Engineer: The target is the regulatory protein MgsR from Bacillus subtilis. Its site is a patch of helices and loops, and our binder is an antibody Fv.

Target sequence: MEQQLTFYSYPSCTSCRKTKHWLKAHQIEFNERHLFRETPTREELKYILSLTTEGIDEILATRSQTFKNLNLNIEEMTVNEVLELLIEKPKLLRRPILVDNKKLVIGYNPGELLKLSKKKTVHQSA

Starting design: VH: QVQLVQSGAEVKKPGASVKVSCKAFGYTNTYHRMHWVRQAPGQGLEWVGWIDIFLGLTNYAQKFQGRVTMTRDTSISTAYMELSRLRSDDTAVYYCARGAFGVPGLAIWGQGTMVTVSS VL: DIQMTQSPSSVSASVGDRVTIACRASESILDRLNWYQQRPGKAPQLLIYAASTLVSGVPSRFSGSGSGTDFTLTINSLQPEDFATYYCQQMNVDGVTFGGGTKLEIK

Predicted structure:
């Protein structure tokens, strides 16, 4: 059905490891997507964009050395050009990215992660 | 350097519709949501909704659902807000506003369009 | 729907005074709070985003603080051009909510 928290990550990412530990500690099931082996498709990125508040800024790792080395003027690029860049160079994506139906969490953020668990509330009935 | 220029003031009768335009100048290609915010005389700011220029999606405040339509024409970098079945309490200045790269929030505002609804 | 409550609704102050404006969210918005200044007859201008980050060019006498539900805008050593209306604002994927505004008037 509609499951499923999708967890875009990779193993060497510190925030990704913290988030994965948090999810397991809170018994939240997820489908893990490796950012480089299973890079988000263009359509998946467009869906992630639809869930952002600020748009493309929220998904770009602008403080990373990979981004700084490119010396890009993002403001002169189209959204399509940025999406192409993200598909070609997935290290430019902020991580982790968590998508649960209509909710988006980017980075290790326990306050936002709690909102995901509330949406998938499993009440313990005695 | 990014500038939003809105269409001129409108005077309308109750029951009519108004369509306000907002044209963008400068580099705005990475930003894809245009917000509309109104302000009645002497009152605070009230969000009307947004249109996603890139995705074509819209999101309207519940108060305006069914009366507002937002569209865009990407070939001329223009967004539109149409409000129908106007009433006197729709009298307000209507602003378009959007974000800027690296700056969360509504960093760039149009000059406003006064819409007056009176018999 | 997140509600934003601003207080006070107006403040009378003199040039050189320190003014504090409060904003409360109906649920946690983490640090996702913006502050705007609106001078009479003008469009609002973004002053502060992410609760405490000043927009480039905004004087250092403005500062923002807070997280979760309680936020504060402070103006140190009030200047004549600071007499305006101030709005807090949150936004998320569901929409945008402004506070009711605080009108800062010269005493």
């Amino acid at each position: 059905m509609e499951q499923q928290l999708t967890f875009y990550s990779y193993p060497s990412c510190t925030s990704c490891r913290k988030t994965k530990h948090w999810l397991k500690a809170h018994q939240i099931e997820f489908n893990e997507r490796h950012l480089f082996r299973e890079t988000p498709t263009r359509e998946e990125l467009k869906y992630i964009l639809s869930l952002t508040t600020e748009g493309i800024d929220e998904i770009l790792a602008t403080r990373s050395q990979t981004f700084k080395n490119l010396n890009l003027n993002i403001e002169e690029m189209t959204v399509n050009e940025v999406l192409e860049l993200l598909i070609e160079k997935p290290k430019l994506l902020r991580r982790p990215i968590l998508v649960d139906n209509k909710k988006l969490v980017i980075g290790y953020n326990p306050g936002e992660l709690l909102k995901l668990s509330k949406k998938k509330t499993v009440h313990q009935s005695a | 350097q990014v500038q939003l220029v809105q269409s001129g003031a409108e005077v309308k009768k109750p029951g009519a519709s108004v369509k306000v335009s907002c044209k963008a100048f400068g580099y705005t290609n990475t930003y894809h949501r245009m917000h509309w915010v109104r302000q009645a005389p002497g009152q605070g700011l009230e969000w009307v909704g947004w249109i996603d220029i890139f995705l074509g999606l819209t999101n309207y405040a519940q108060k305006f659902q069914g009366r507002v339509t937002m569209t865009r024409d990407t070939s001329i970098s223009t967004a539109y807000m149409e409000l129908s079945r106007l009433r006197s309490d729709d009298t307000a200045v209507y602003y378009c506003a959007r974000g800027a790269f690296g700056v969360p929030g509504l960093a760039i505002w149009g000059q406003g369009t006064m819409v007056t609804v009176s018999s | 729907d997140i509600q934003m409550t601003q207080s006070p609704s107006s403040v009378s102050a003199s040039v050189g005074d320190r003014v504090t404006i409060a904003c409360r969210a109906s649920e946690s918005i983490l640090d996702r709070l913006n502050w705007y200044q609106q001078r009479p007859g003008k469009a609002p201008q973004l002053l502060i985003y992410a609760a405490s980050t000043l927009v480039s060019g905004v004087p250092s006498r403005f500062s923002g603080s807070g997280s979760g539900t309680d936020f504060t805008l402070t103006i140190n050593s009030l200047q004549p051009e600071d007499f305006a209306t101030y709005y807090c604002q949150q936004m998320n994927v569901d929409g945008v909510t402004f506070g009711g505004g605080t009108k800062l008037e010269i005493k």

Analyst: Every structure and outcome here is computed, not measured. HC and LC mark the antibody's heavy and light chains, each numbered sequentially. Initially, HC F54 lies against target K46, V79, N80 and L83, and HC F101 against target D57, L60, T62, I74 and E75.

Engineer: Do LC L30->R and R32->K make a stronger or weaker binder?

Analyst: Neither, by prediction. LC R30 adds a salt bridge to target E112, which leucine only touches, but LC K32 loses arginine's bridge to it. The trade seems even, and the starting design remains the parent.

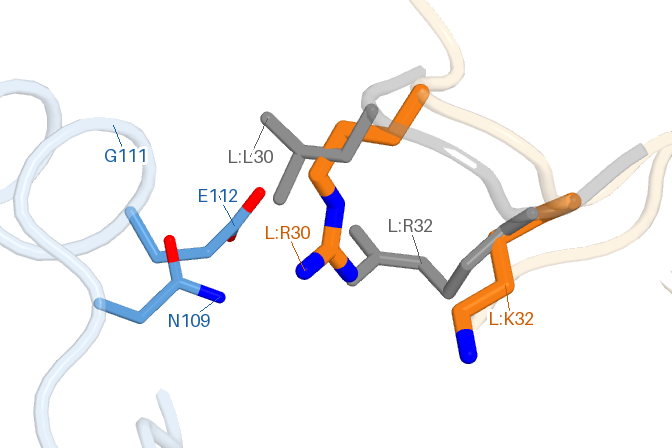
LC L30->R and R32->K near target E112, with old side chains gray, new ones orange and target residues blue. These views use one predicted model apiece and draw its polar contacts as dashes; the text goes by what most predictions agree on, which may be fewer bonds.

Engineer: Are LC M91->K and V93->P likely to gain or lose affinity?

Analyst: They are predicted to gain it. LC K91 keeps methionine's contact with target T53 and adds a salt bridge to E54. LC P93 touches target T53, giving up valine's backbone hydrogen bond there and its L51 contact. The charge pair is a plausible cause, though neither mutation is isolated. This candidate becomes the parent.

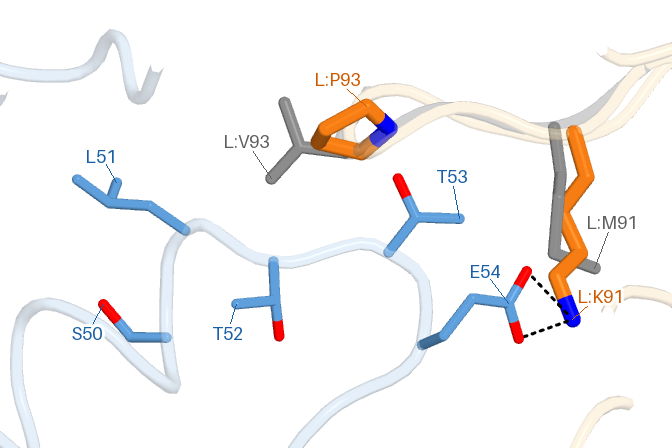
LC M91->K and V93->P near target L51, T53 and E54.

Engineer: Are HC I53->A and LC L30->N favourable or unfavourable?

Analyst: They look neutral in the model, so the parent stays. HC position 53 has no stable target contact either way. LC N30 replaces leucine's packing with a hydrogen bond to target E112, while LC R32 loses its bridge there.

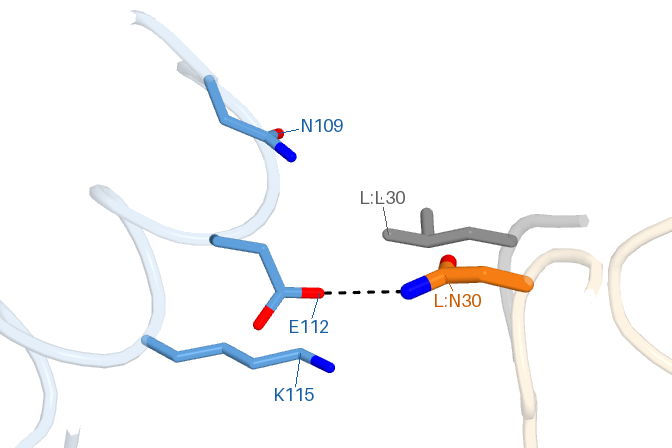
LC L30->N near target N109, E112 and K115.

Engineer: Could you say whether HC Y31->F and H32->K with LC L30->N help?

Analyst: They are predicted neither to help nor to harm, and are not kept. HC F31 trades tyrosine's hydrogen bond to target D57 for a largely hydrophobic patch including I56, I74 and V82. Unlike histidine, HC K32 forms salt bridges with target E54 and D57, and LC N30 hydrogen-bonds to target E112. These contacts don't explain the lack of gain.

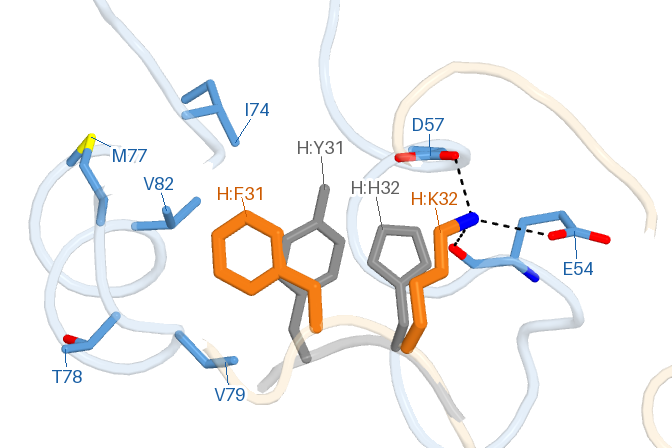
HC Y31->F and H32->K near target E54, D57, I74 and V82.

Engineer: Is a candidate with HC L55->I and F101->S stronger or weaker than the parent?

Analyst: Far weaker, as modelled. HC S101 hydrogen-bonds to target D57 but abandons the ring's broad packing, and HC I55 loses target L49. HC R33 and F54 also shed contacts. Lost packing probably outweighs the new bonds.

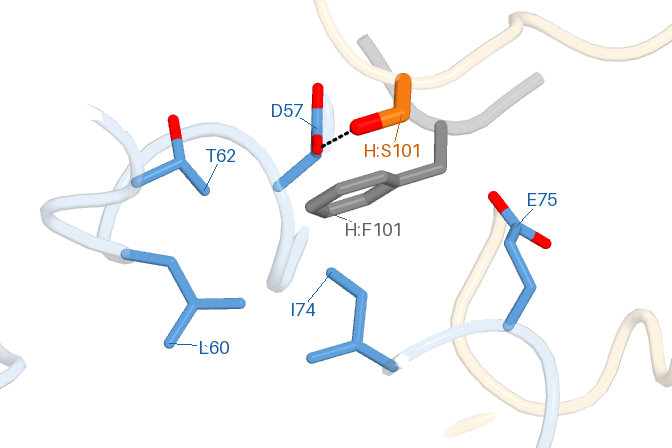
HC F101->S near target D57, L60, T62 and I74.

Engineer: Would HC R33->N, F54->Y and F101->M gain or lose affinity?

Analyst: A large loss is predicted. In the parent, HC R33 hydrogen-bonds to the backbone of target S50 and T52, and both phenylalanines pack widely. This candidate cannot be placed reliably, so its contacts offer no explanation.

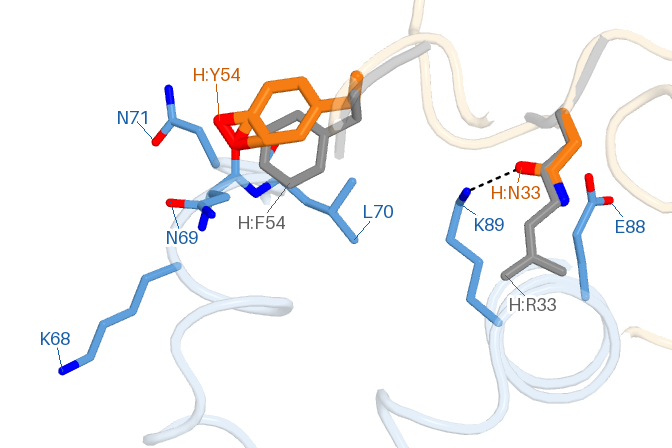
HC R33->N and F54->Y near target K68, L70 and E88, with the old binder overlaid on the new pose.

Engineer: State whether HC G102->H with LC K91->N is favourable.

Analyst: Strongly unfavourable, by prediction. HC H102 keeps glycine's backbone bond to target D57, bonds to it further and touches T62, but HC F101 loses target L60 and T62. LC N91 reduces the bridge with target E54 to a hydrogen bond. Crowding and lost charge may both contribute.

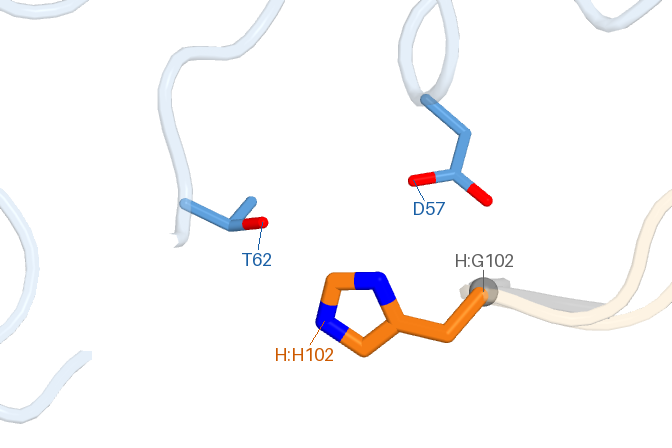
HC G102->H near target D57 and T62.

Engineer: Is HC F101->M with V103->Y a favourable change?

Analyst: Probably not, though the prediction is uncertain. Methionine keeps target D57, I74 and E75 but misses L60 and T62, suggesting the ring fills this spot better. HC position 103 only grazes target D57 either way. The parent stays.

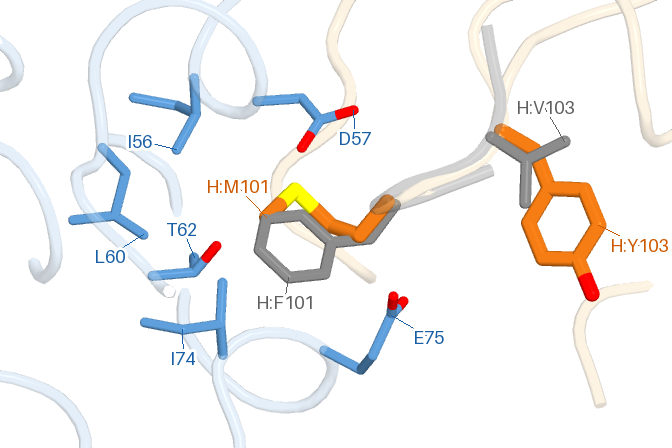
HC F101->M and V103->Y near target D57, L60 and T62.

Engineer: Which describes LC K91->L with D94->N, stronger or weaker?

Analyst: Weaker, as computed. Leucine still touches target T53 but cannot pair with E54's charge. LC position 94 makes no lasting contact before or after, so the lost bridge is the likelier cause.

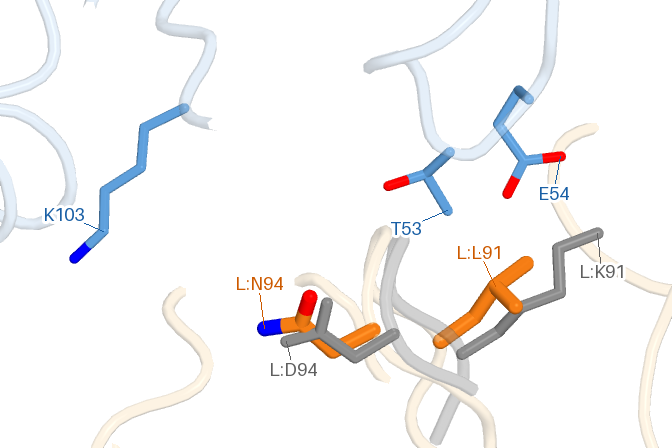
LC K91->L and D94->N near target T53, E54 and K103.

Engineer: Assess the affinity with HC Y31->F and G56->D plus LC L30->N.

Analyst: A slight gain is expected. HC F31 gives up the bond to target D57 and nestles against I74, M77, T78, V79 and V82, a good match for a nonpolar ring. LC N30 hydrogen-bonds to target E112 as LC R32 loses its bridge. HC D56, like glycine, has no stable contact. Credit cannot be divided, and all three enter the parent.

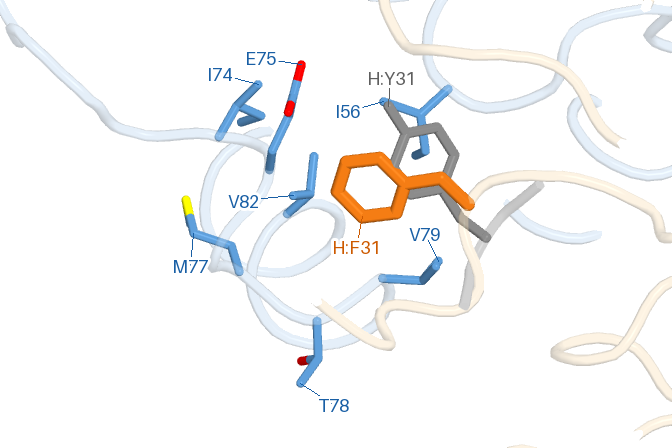
HC Y31->F near target I74, M77, V79 and V82.

Engineer: Do HC F31->I and LC N92->S favour binding?

Analyst: They are modelled as neutral, and the parent stays. Isoleucine loses target M77 and V82 but reaches I56, so this patch may accept other hydrophobic shapes. LC position 92 still just brushes target T53.

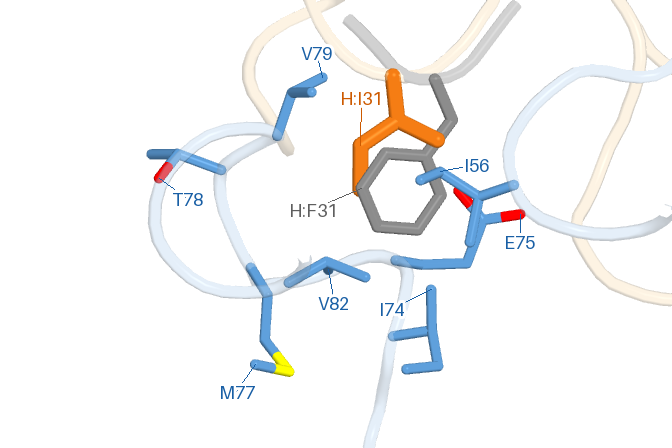
HC F31->I near target I56, I74 and V79.

Engineer: Could LC K91->L with N92->T be favourable?

Analyst: No, it is predicted to be unfavourable. LC T92 remains marginal, while leucine again removes the bridge to target E54, the likely cause. HC F31 and F101 also lose some packing.

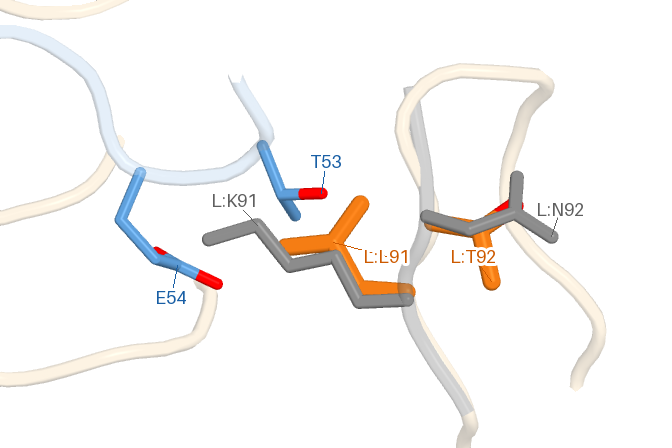
LC K91->L and N92->T near target T53 and E54.

Engineer: Is binding stronger or weaker with HC R33->F and F101->Y?

Analyst: Far weaker in the prediction, and the antibody shifts. HC F33 rests against target T52 and T53, but its ring cannot donate arginine's hydrogen bonds. HC Y101 loses target L60 and T62, perhaps because its hydroxyl fits poorly. Either mutation could be responsible.

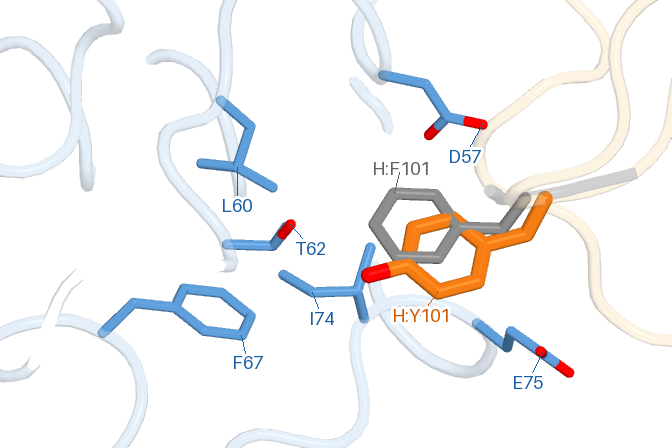
HC F101->Y near target D57, L60, T62 and I74.

Engineer: Should affinity rise or fall with HC T30->N and F31->Y plus LC K91->L?

Analyst: It is expected to fall. HC position 30 still only skims target V79, and HC Y31 gains target I56 but loses M77, T78 and V82. The bridge to target E54 goes too, a loss shared by every LC K91->L candidate so far.

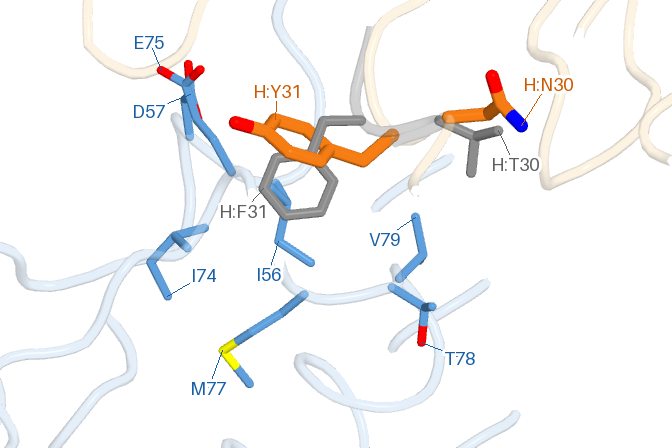
HC T30->N and F31->Y near target I56, I74 and V79.

Engineer: Are LC R32->L and K91->R favourable or unfavourable?

Analyst: Very unfavourable, as modelled. LC R91 keeps the bridge to target E54 and adds one to E58, while LC position 32 is marginal before and after. HC F31 and F54 lose a little packing, but the contacts don't explain so large a drop.

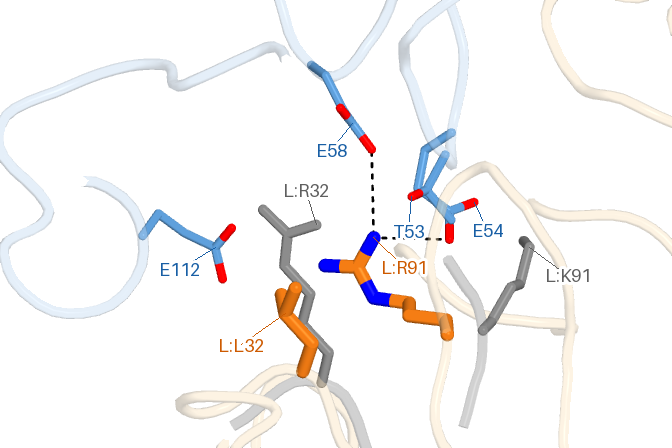
LC R32->L and K91->R near target E54, E58 and E112.

Engineer: Could you say whether HC F31->Y with LC N30->I and K91->E helps?

Analyst: No, predicted binding is far worse. LC E91 puts a negative charge beside target E54, probably turning attraction into repulsion. HC Y31 also trades its packing for a hydrogen bond to target E75, and LC I30 swaps its hydrogen bond for packing around target E112.

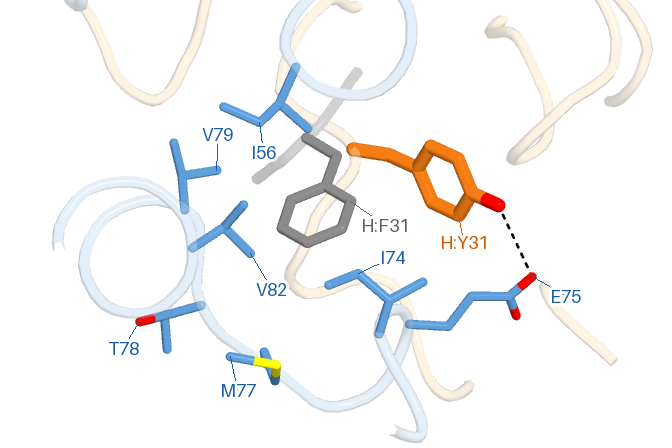
HC F31->Y near target I74, E75 and V79.

Engineer: Do HC H32->K and L106->F make a stronger or weaker binder?

Analyst: Slightly stronger, by prediction, and both are kept. Histidine hardly reaches target D57, whereas lysine bridges to E54 and D57 and hydrogen-bonds to E54's backbone. HC position 106 has no stable contact either way. The charge suits this acidic pair, but lysine also appears in an earlier neutral candidate, so its share is uncertain.

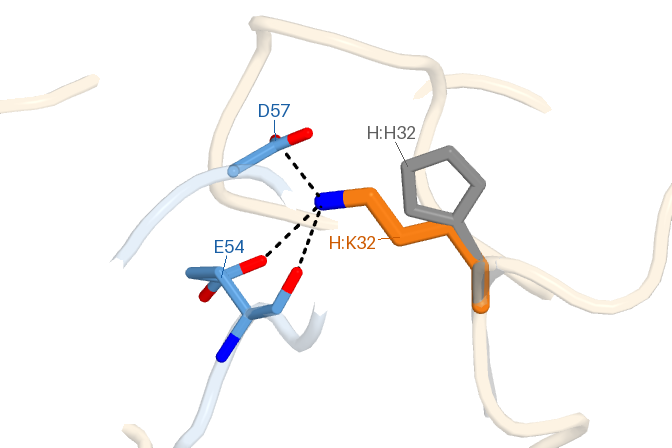
HC H32->K near target E54 and D57.

Engineer: Which design is best overall?

Analyst: That candidate, predicted to bind far better than the start, with a confidently modelled interface. It carries HC Y31->F, H32->K, G56->D and L106->F, and LC L30->N, M91->K and V93->P.

Final design: VH: QVQLVQSGAEVKKPGASVKVSCKAFGYTNTFKRMHWVRQAPGQGLEWVGWIDIFLDLTNYAQKFQGRVTMTRDTSISTAYMELSRLRSDDTAVYYCARGAFGVPGFAIWGQGTMVTVSS VL: DIQMTQSPSSVSASVGDRVTIACRASESINDRLNWYQQRPGKAPQLLIYAASTLVSGVPSRFSGSGSGTDFTLTINSLQPEDFATYYCQQKNPDGVTFGGGTKLEIK

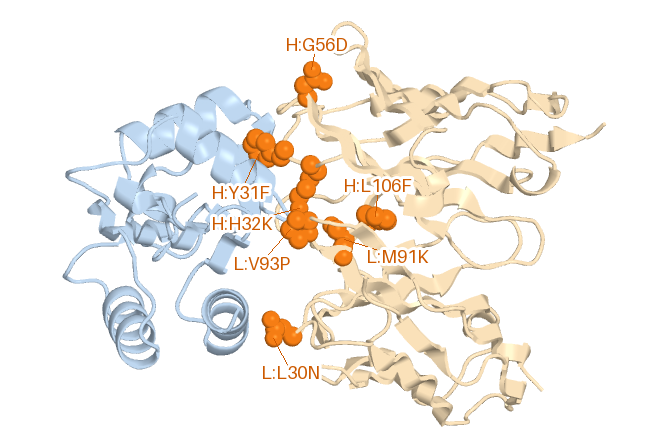
The final complex, with the target pale blue, the binder pale orange and side chains that differ from the start as orange spheres.

Engineer: What does this target want from a binder?

Analyst: The predictions favour lysine facing target E54, most clearly at LC 91 and tentatively at HC 32. They favour phenylalanine or isoleucine at HC 31, against target I74 and V79. They also support keeping the packing rings of HC F54 and F101, and HC R33 for its bonds to the target backbone. LC 30 appears more tolerant.

Avoid neutral or acidic residues at LC 91, and don't assume arginine can replace lysine there. Be wary of replacing HC F101 or adding bulk at HC G102. Since every candidate combines mutations, these preferences remain inferences.